# Tuning a nanobody against a bacterial antitoxin

The target is a bacterial antitoxin, or possibly one domain of it, and the binder is a 115-residue nanobody. All structures and effects described here are computed predictions, not measurements.

Target sequence: MTTWRRKSKGDARALIGELKDNLYYLDMVAEDGVPLATVVSKLSIDEYKRLRNAGYAFDALKRQKIADYESLKGTDLSSWAGKSTEELIDSIFDKLNMLKIKFPHVAESDKYRWNVRVENIRKRIWLLLKHVGA

Starting nanobody, numbered sequentially along the chain: QVQLVESGGGLVQAGGSLRLSCAASGFTDSPFYMAWYRQAPGKEREWVAAISTLIGITKYADSVKGRFTISRDNAKNTVYLQMNSLKPEDTAVYYCYVRSFSSYWGQGTQVTVSA

Predicted structure:
Amino acid sequence: MTTWRRKSKGDARALIGELKDNLYYLDMVAEDGVPLATVVSKLSIDEYKRLRNAGYAFDALKRQKIADYESLKGTDLSSWAGKSTEELIDSIFDKLNMLKIKFPHVAESDKYRWNVRVENIRKRIWLLLKHVGA
Amino acid sequence: QVQLVESGGGLVQAGGSLRLSCAASGFTDSPFYMAWYRQAPGKEREWVAAISTLIGITKYADSVKGRFTISRDNAKNTVYLQMNSLKPEDTAVYYCYVRSFSSYWGQGTQVTVSA
């Protein structure tokens, strides 16, 4: 048994866990009426950054490109068909990082359209989890 | 096309039970989030209970916690709301809400709880 196989599986679970934890908090904001201010500090990019810095191959989660799902047609996500797993992961965590950095400095301003930003992250996490079968 | 059909509403005495069903059809992908909302006359629609299918959790509004149970039958593509210990303040039209990359609402089913 190789330590590589065991470590790679644990790293994938850690990343998926971080995505699901973030989705939990974003669902609270989007659906349950919880203010973003109360959860923004709980959003995490730490596992992603650790794996990115370690040179983790994110396409190992799913090597196939994102499918042209019928449910994407007519949505702002339709352009993701044909893109890689890594590209989607990077997009999710870039948006999470920007949300975490900007929110404390500009507070809950409607001009930053925080509800739209939250929704964009949620949709991309949903697409990723669907794509990788998690 | 996507259709959501609620059933199981009706008139029941306080302390009684009802089981609501929402049959979903026309989906090409499994939904990510399924929920029940309710709207009493003259009030805003309020969230009641949800399943986040991707996270694998259920959540409840404080007003129904311990009395209502949301569940799902993947084989039948159906979501349920078991409502126990019903109170007159539970009287409302109950709406099924399903989220894929788009949002879908059912037409609603009336629940009336008499004192």

The site is mostly helical. One stretch of the target offers L23 and Y24 near the acidic D27 and E31. Another presents W126, L127 and L129 among charged residues such as E119 and K130, with S71 and L72 nearby. Each candidate is compared with the baseline, the best design so far.

## 1. S52V and F101Y

Together, S52V and F101Y are computed to be highly unfavorable. In the baseline, CDR2's S52 only grazes target D27, while CDR3's F101 nestles among target S71, L72, L77, W126, L127 and K130. A tyrosine hydroxyl might fit poorly in that largely greasy pocket, but the candidate has no reliable pose, and neither mutation is isolated.

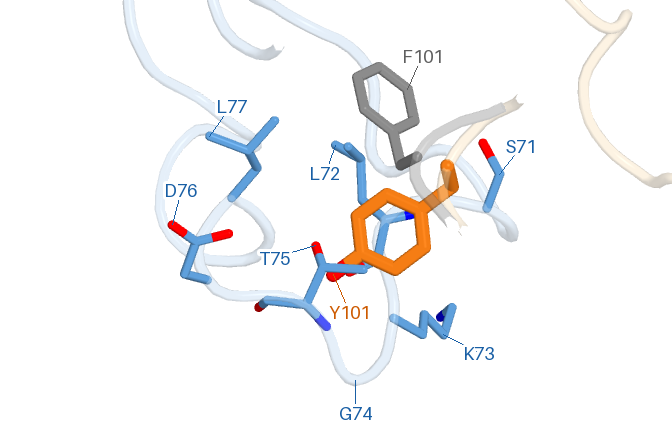
F101Y laid onto the baseline's pose near target S71, L72 and L77, with the old side chain gray, the new one orange and target residues blue. In every panel, a dashed line is a polar contact in that particular model; a bond that most other predictions lack is treated as absent in the text.

## 2. I55R and I57V

With I55R and I57V in CDR2, the nanobody is expected to be a much weaker binder. Its I55 normally rests against target L23 and Y24, and its I57 against Y24. No dependable pose emerges, though placing a charge on this hydrophobic patch is a plausible problem.

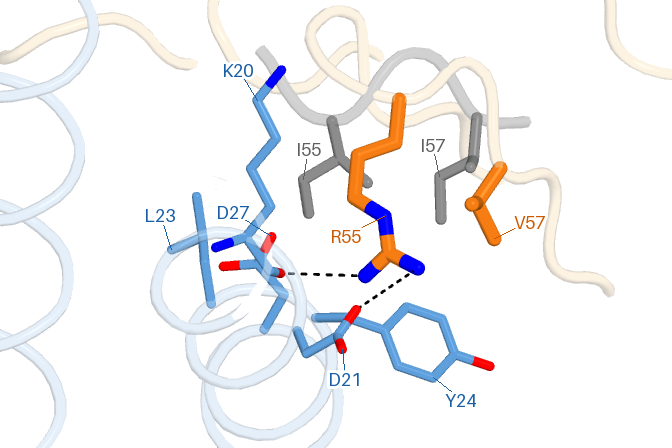
I55R and I57V beside target L23, Y24 and D27.

## 3. S52T and I57V

Pairing S52T with I57V is computed to be unfavorable. The threonine still just brushes target D27 and the valine still meets target Y24, but the binder's L54 loses its backbone hydrogen bond to target K20. Small changes in shape may be enough to shift CDR2.

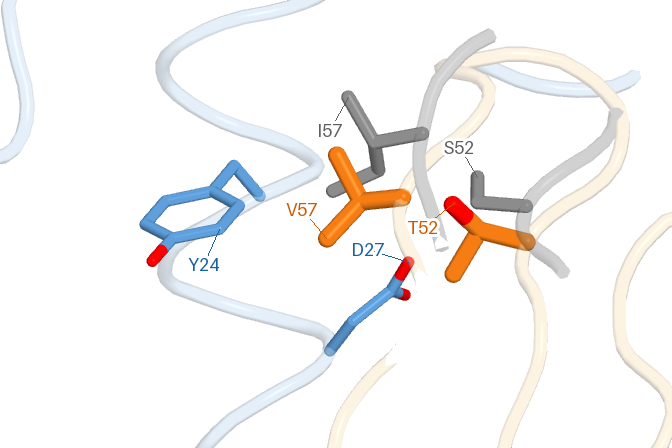
I57V and S52T with target Y24 and D27.

## 4. R99E and S100N

The CDR3 mutations R99E and S100N are expected to make a far weaker binder. Originally, R99 forms a salt bridge with target E119 and leans on W126, despite the nearby positive R122 and K123. The binder's S100 hardly reaches W126. The new pose is uncertain, but glutamate would turn attraction to E119 into repulsion.

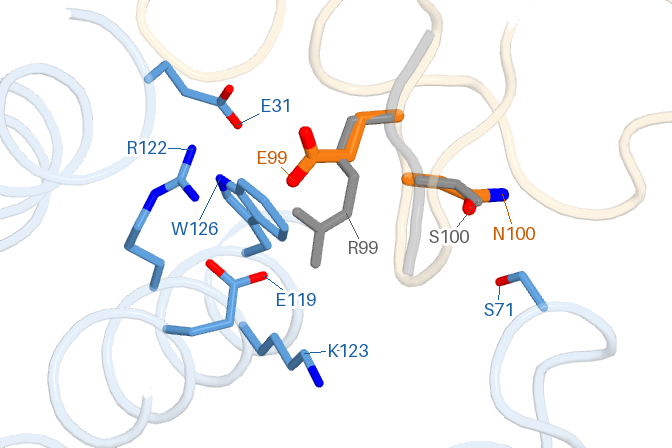
R99E and S100N laid onto the baseline's pose near target S71, E119, R122 and W126.

## 5. I55S

On its own, I55S is computed to be unfavorable. Serine keeps no stable contact where isoleucine covered target L23 and Y24. The neighboring binder residue L54 also loses its hydrogen bond to target K20 and its packing against W126 and L129, suggesting that I55 helps seat the loop.

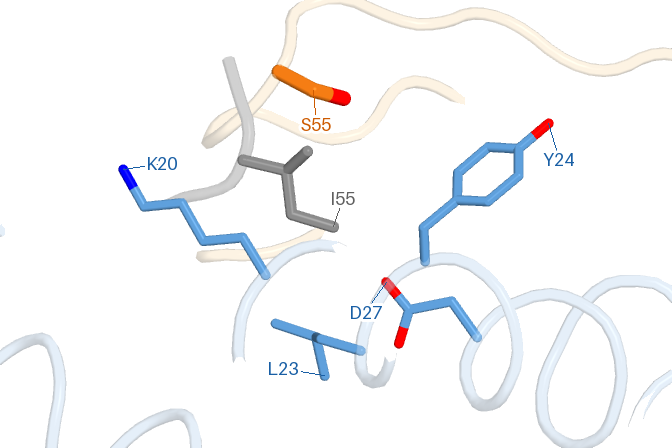
I55S near target K20, L23 and Y24.

## 6. S100N

S100N alone is computed to be favorable and enters the baseline. The longer asparagine trades serine's glancing touch on target W126 for packing against S71, and the binder's F101 gains contact with target K123. This points toward R99E as the likely trouble in candidate 4.

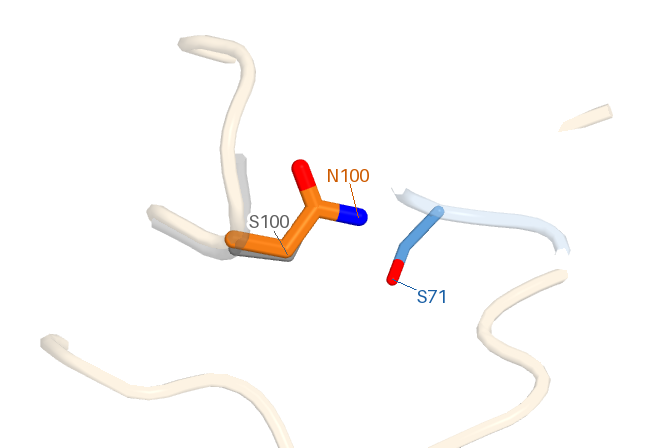
S100N beside target S71.

## 7. S30D

The CDR1 mutation S30D is expected to give a weaker binder. Neither serine nor aspartate holds a lasting contact with the target here, so the contacts do not explain the result.

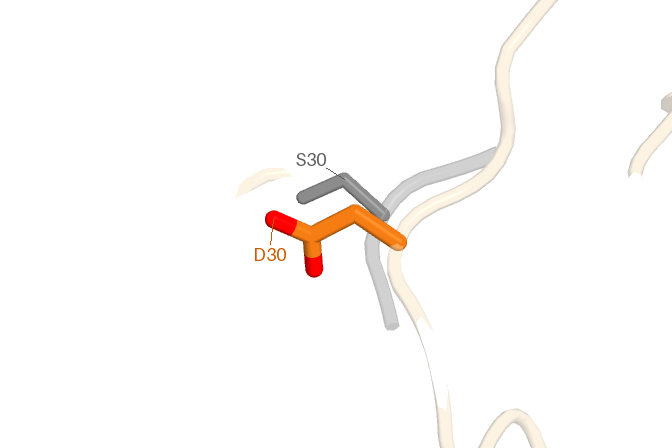
S30D, with no target residue close enough to draw.

## 8. I55L and R99W

Combining I55L in CDR2 with R99W in CDR3 is computed to be strongly unfavorable, and the pose is unreliable. Tryptophan cannot reproduce arginine's salt bridge to target E119, while leucine changes the shape presented to target L23 and Y24. Either could contribute.

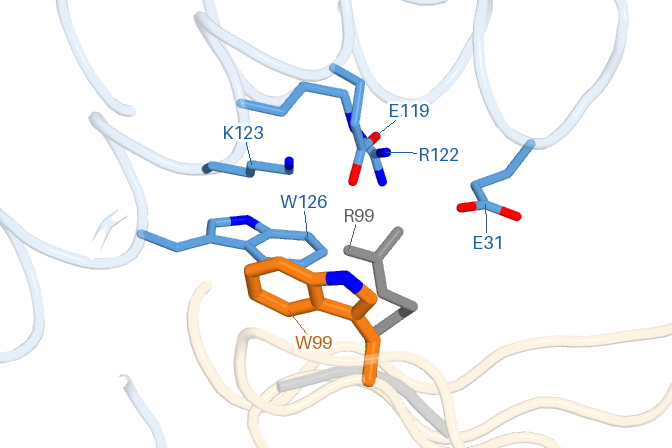
R99W among target E31, E119, R122 and W126.

## 9. Y33I and I57F

A weaker binder is expected from Y33I with I57F. In CDR1, Y33 lies against target D27 and E31, whereas isoleucine touches E31 and W126. In CDR2, phenylalanine keeps isoleucine's contact with target Y24. Tyrosine may suit the acidic surface better than a purely greasy side chain, though the paired mutations leave that open.

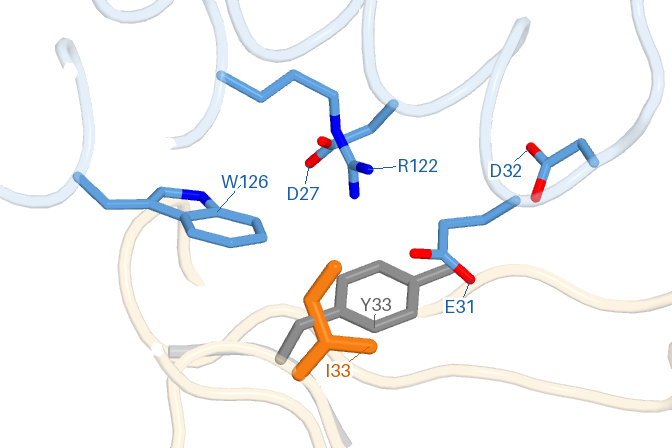
Y33I near target D27, E31 and W126.

## 10. F32Y

F32Y in CDR1 is computed to be unfavorable. Phenylalanine packs against target W126 and K130, but tyrosine keeps only W126. The binder's framework residue W47 picks up contact with target E31, apparently too little to compensate.

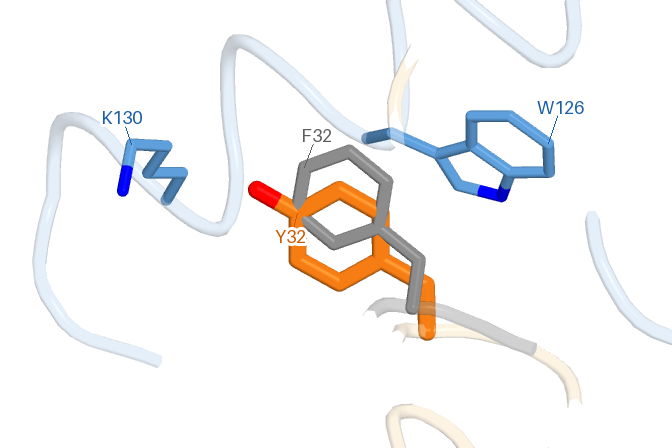
F32Y beside target W126 and K130.

## 11. T53V and R99E

The candidate carrying T53V and R99E is expected to be a much weaker binder, with no trustworthy pose. CDR2's T53 has no consistent target contact to lose, whereas R99 pairs with target E119. Every candidate replacing this arginine has fared badly, although always with a second mutation present.

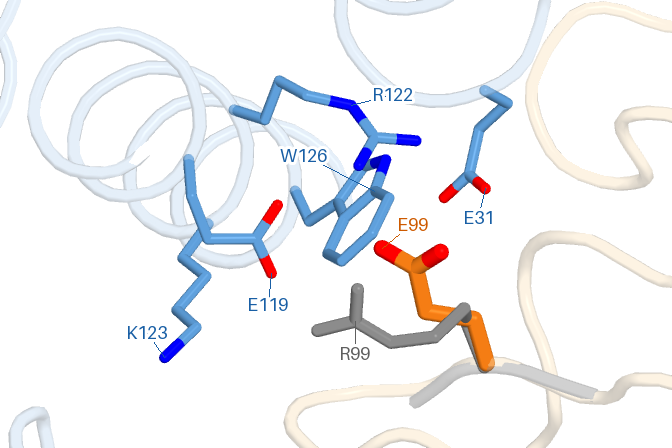
R99E laid onto the baseline's pose near target E119, R122, K123 and W126.

## 12. S102R

In CDR3, S102R is computed to be unfavorable. Serine only skims target T75, while arginine packs against it and hydrogen-bonds to the target's K73 backbone. The binder's D29 gains contacts with target E70 but loses its salt bridge to K130. Binder F32 also leaves target K130, and binder Y33 leaves target D27. The new contacts seem to come at CDR1's expense.

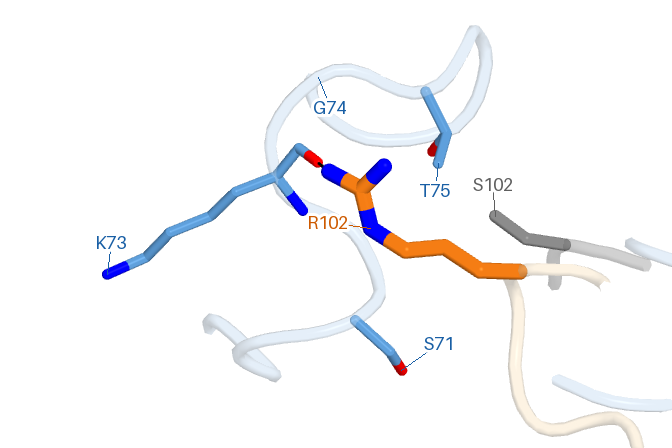
S102R near target S71, K73 and T75.

## 13. S30D and L54F

S30D with L54F is expected to give a stronger binder, and both mutations join the baseline. Binder position 30 still makes no lasting contact. In CDR2, phenylalanine keeps leucine's packing against target W126 and L129, extends to K130, and makes the backbone hydrogen bond to K20 seen in the starting design.

Since S30D alone was unfavorable on the same baseline, L54F probably supplies the gain. Its broad ring may cover this hydrophobic surface more fully, including the lysine's carbon chain.

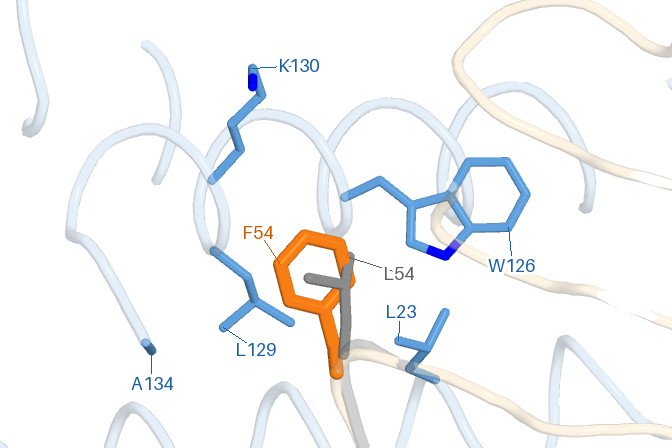
L54F among target L23, W126, L129 and K130.

## 14. M34L and Y97R

M34L and Y97R are together computed to be favorable and are carried forward. CDR1 position 34 makes no persistent target contact with either side chain. In CDR3, tyrosine's packing and hydrogen bond with target E31 give way to an arginine salt bridge. Charge pairing is an appealing explanation, but a contribution from M34L cannot be excluded.

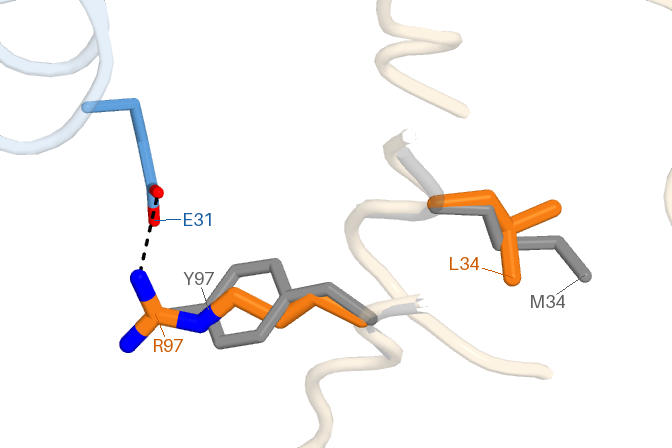
Y97R and M34L, shown with target E31.

## 15. F32M

F32M is expected to produce a far weaker binder. Like tyrosine earlier, methionine retains target W126 but loses K130. The binder's R99 gains a salt bridge to target E31 and its F101 touches target K123, without rescuing the candidate. Both substitutions suggest that this spot prefers a flat ring with no polar tip.

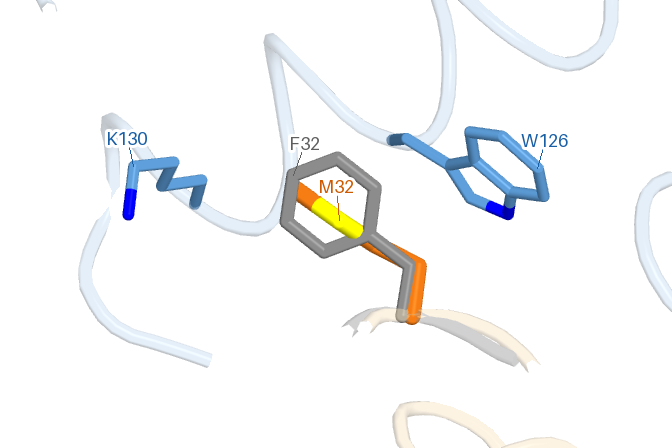
F32M beside target W126 and K130.

## 16. I55W

I55W is computed to be very unfavorable. Tryptophan keeps target Y24 but gives up L23. Binder F54 loses its backbone hydrogen bond to target K20, and binder I57 comes away from target Y24. Where serine seemed too small and polar, tryptophan appears too bulky for the loop to stay seated.

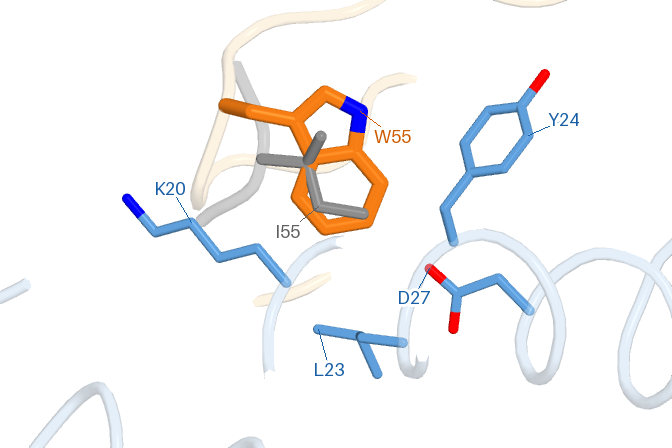
I55W near target K20, L23 and Y24.

## What this target wants

The best design is candidate 14, which carries S30D, M34L, L54F, Y97R and S100N. It has a confidently modelled interface and is expected to be a much stronger binder than the starting nanobody.

Final sequence: QVQLVESGGGLVQAGGSLRLSCAASGFTDDPFYLAWYRQAPGKEREWVAAISTFIGITKYADSVKGRFTISRDNAKNTVYLQMNSLKPEDTAVYYCRVRNFSSYWGQGTQVTVSA

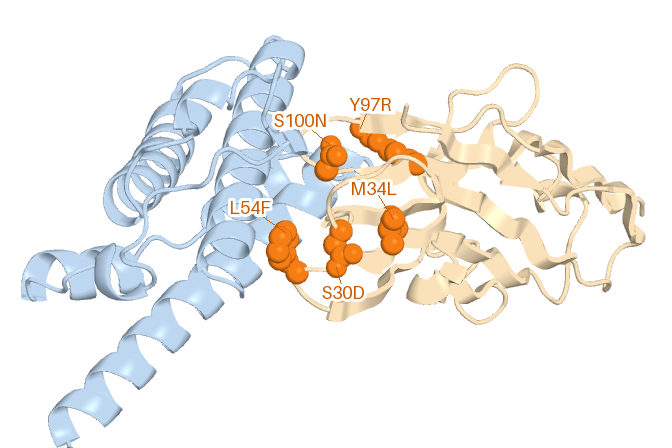
The final complex, with the target pale blue, the binder pale orange and side chains that differ from the start as orange spheres.

The predictions favor hydrophobic rings around target W126 and K130, supplied by phenylalanines at binder positions 32, 54 and 101. Against target L23 and Y24, they favor a medium-sized, branched hydrophobe, the binder's I55, with I57 alongside.

Around this core, the favored design matches charges: binder R97 with target E31, binder R99 with target E119, and binder D29 with target K130. Binder Y33 and Y37 also meet target E31, and asparagine at binder position 100 suits target S71.

The predictions argue against shrinking or enlarging binder I55, replacing F32 with tyrosine or methionine, and, less directly, giving up R99. They also discourage adding a contact, as S102R does, when established ones are lost in exchange.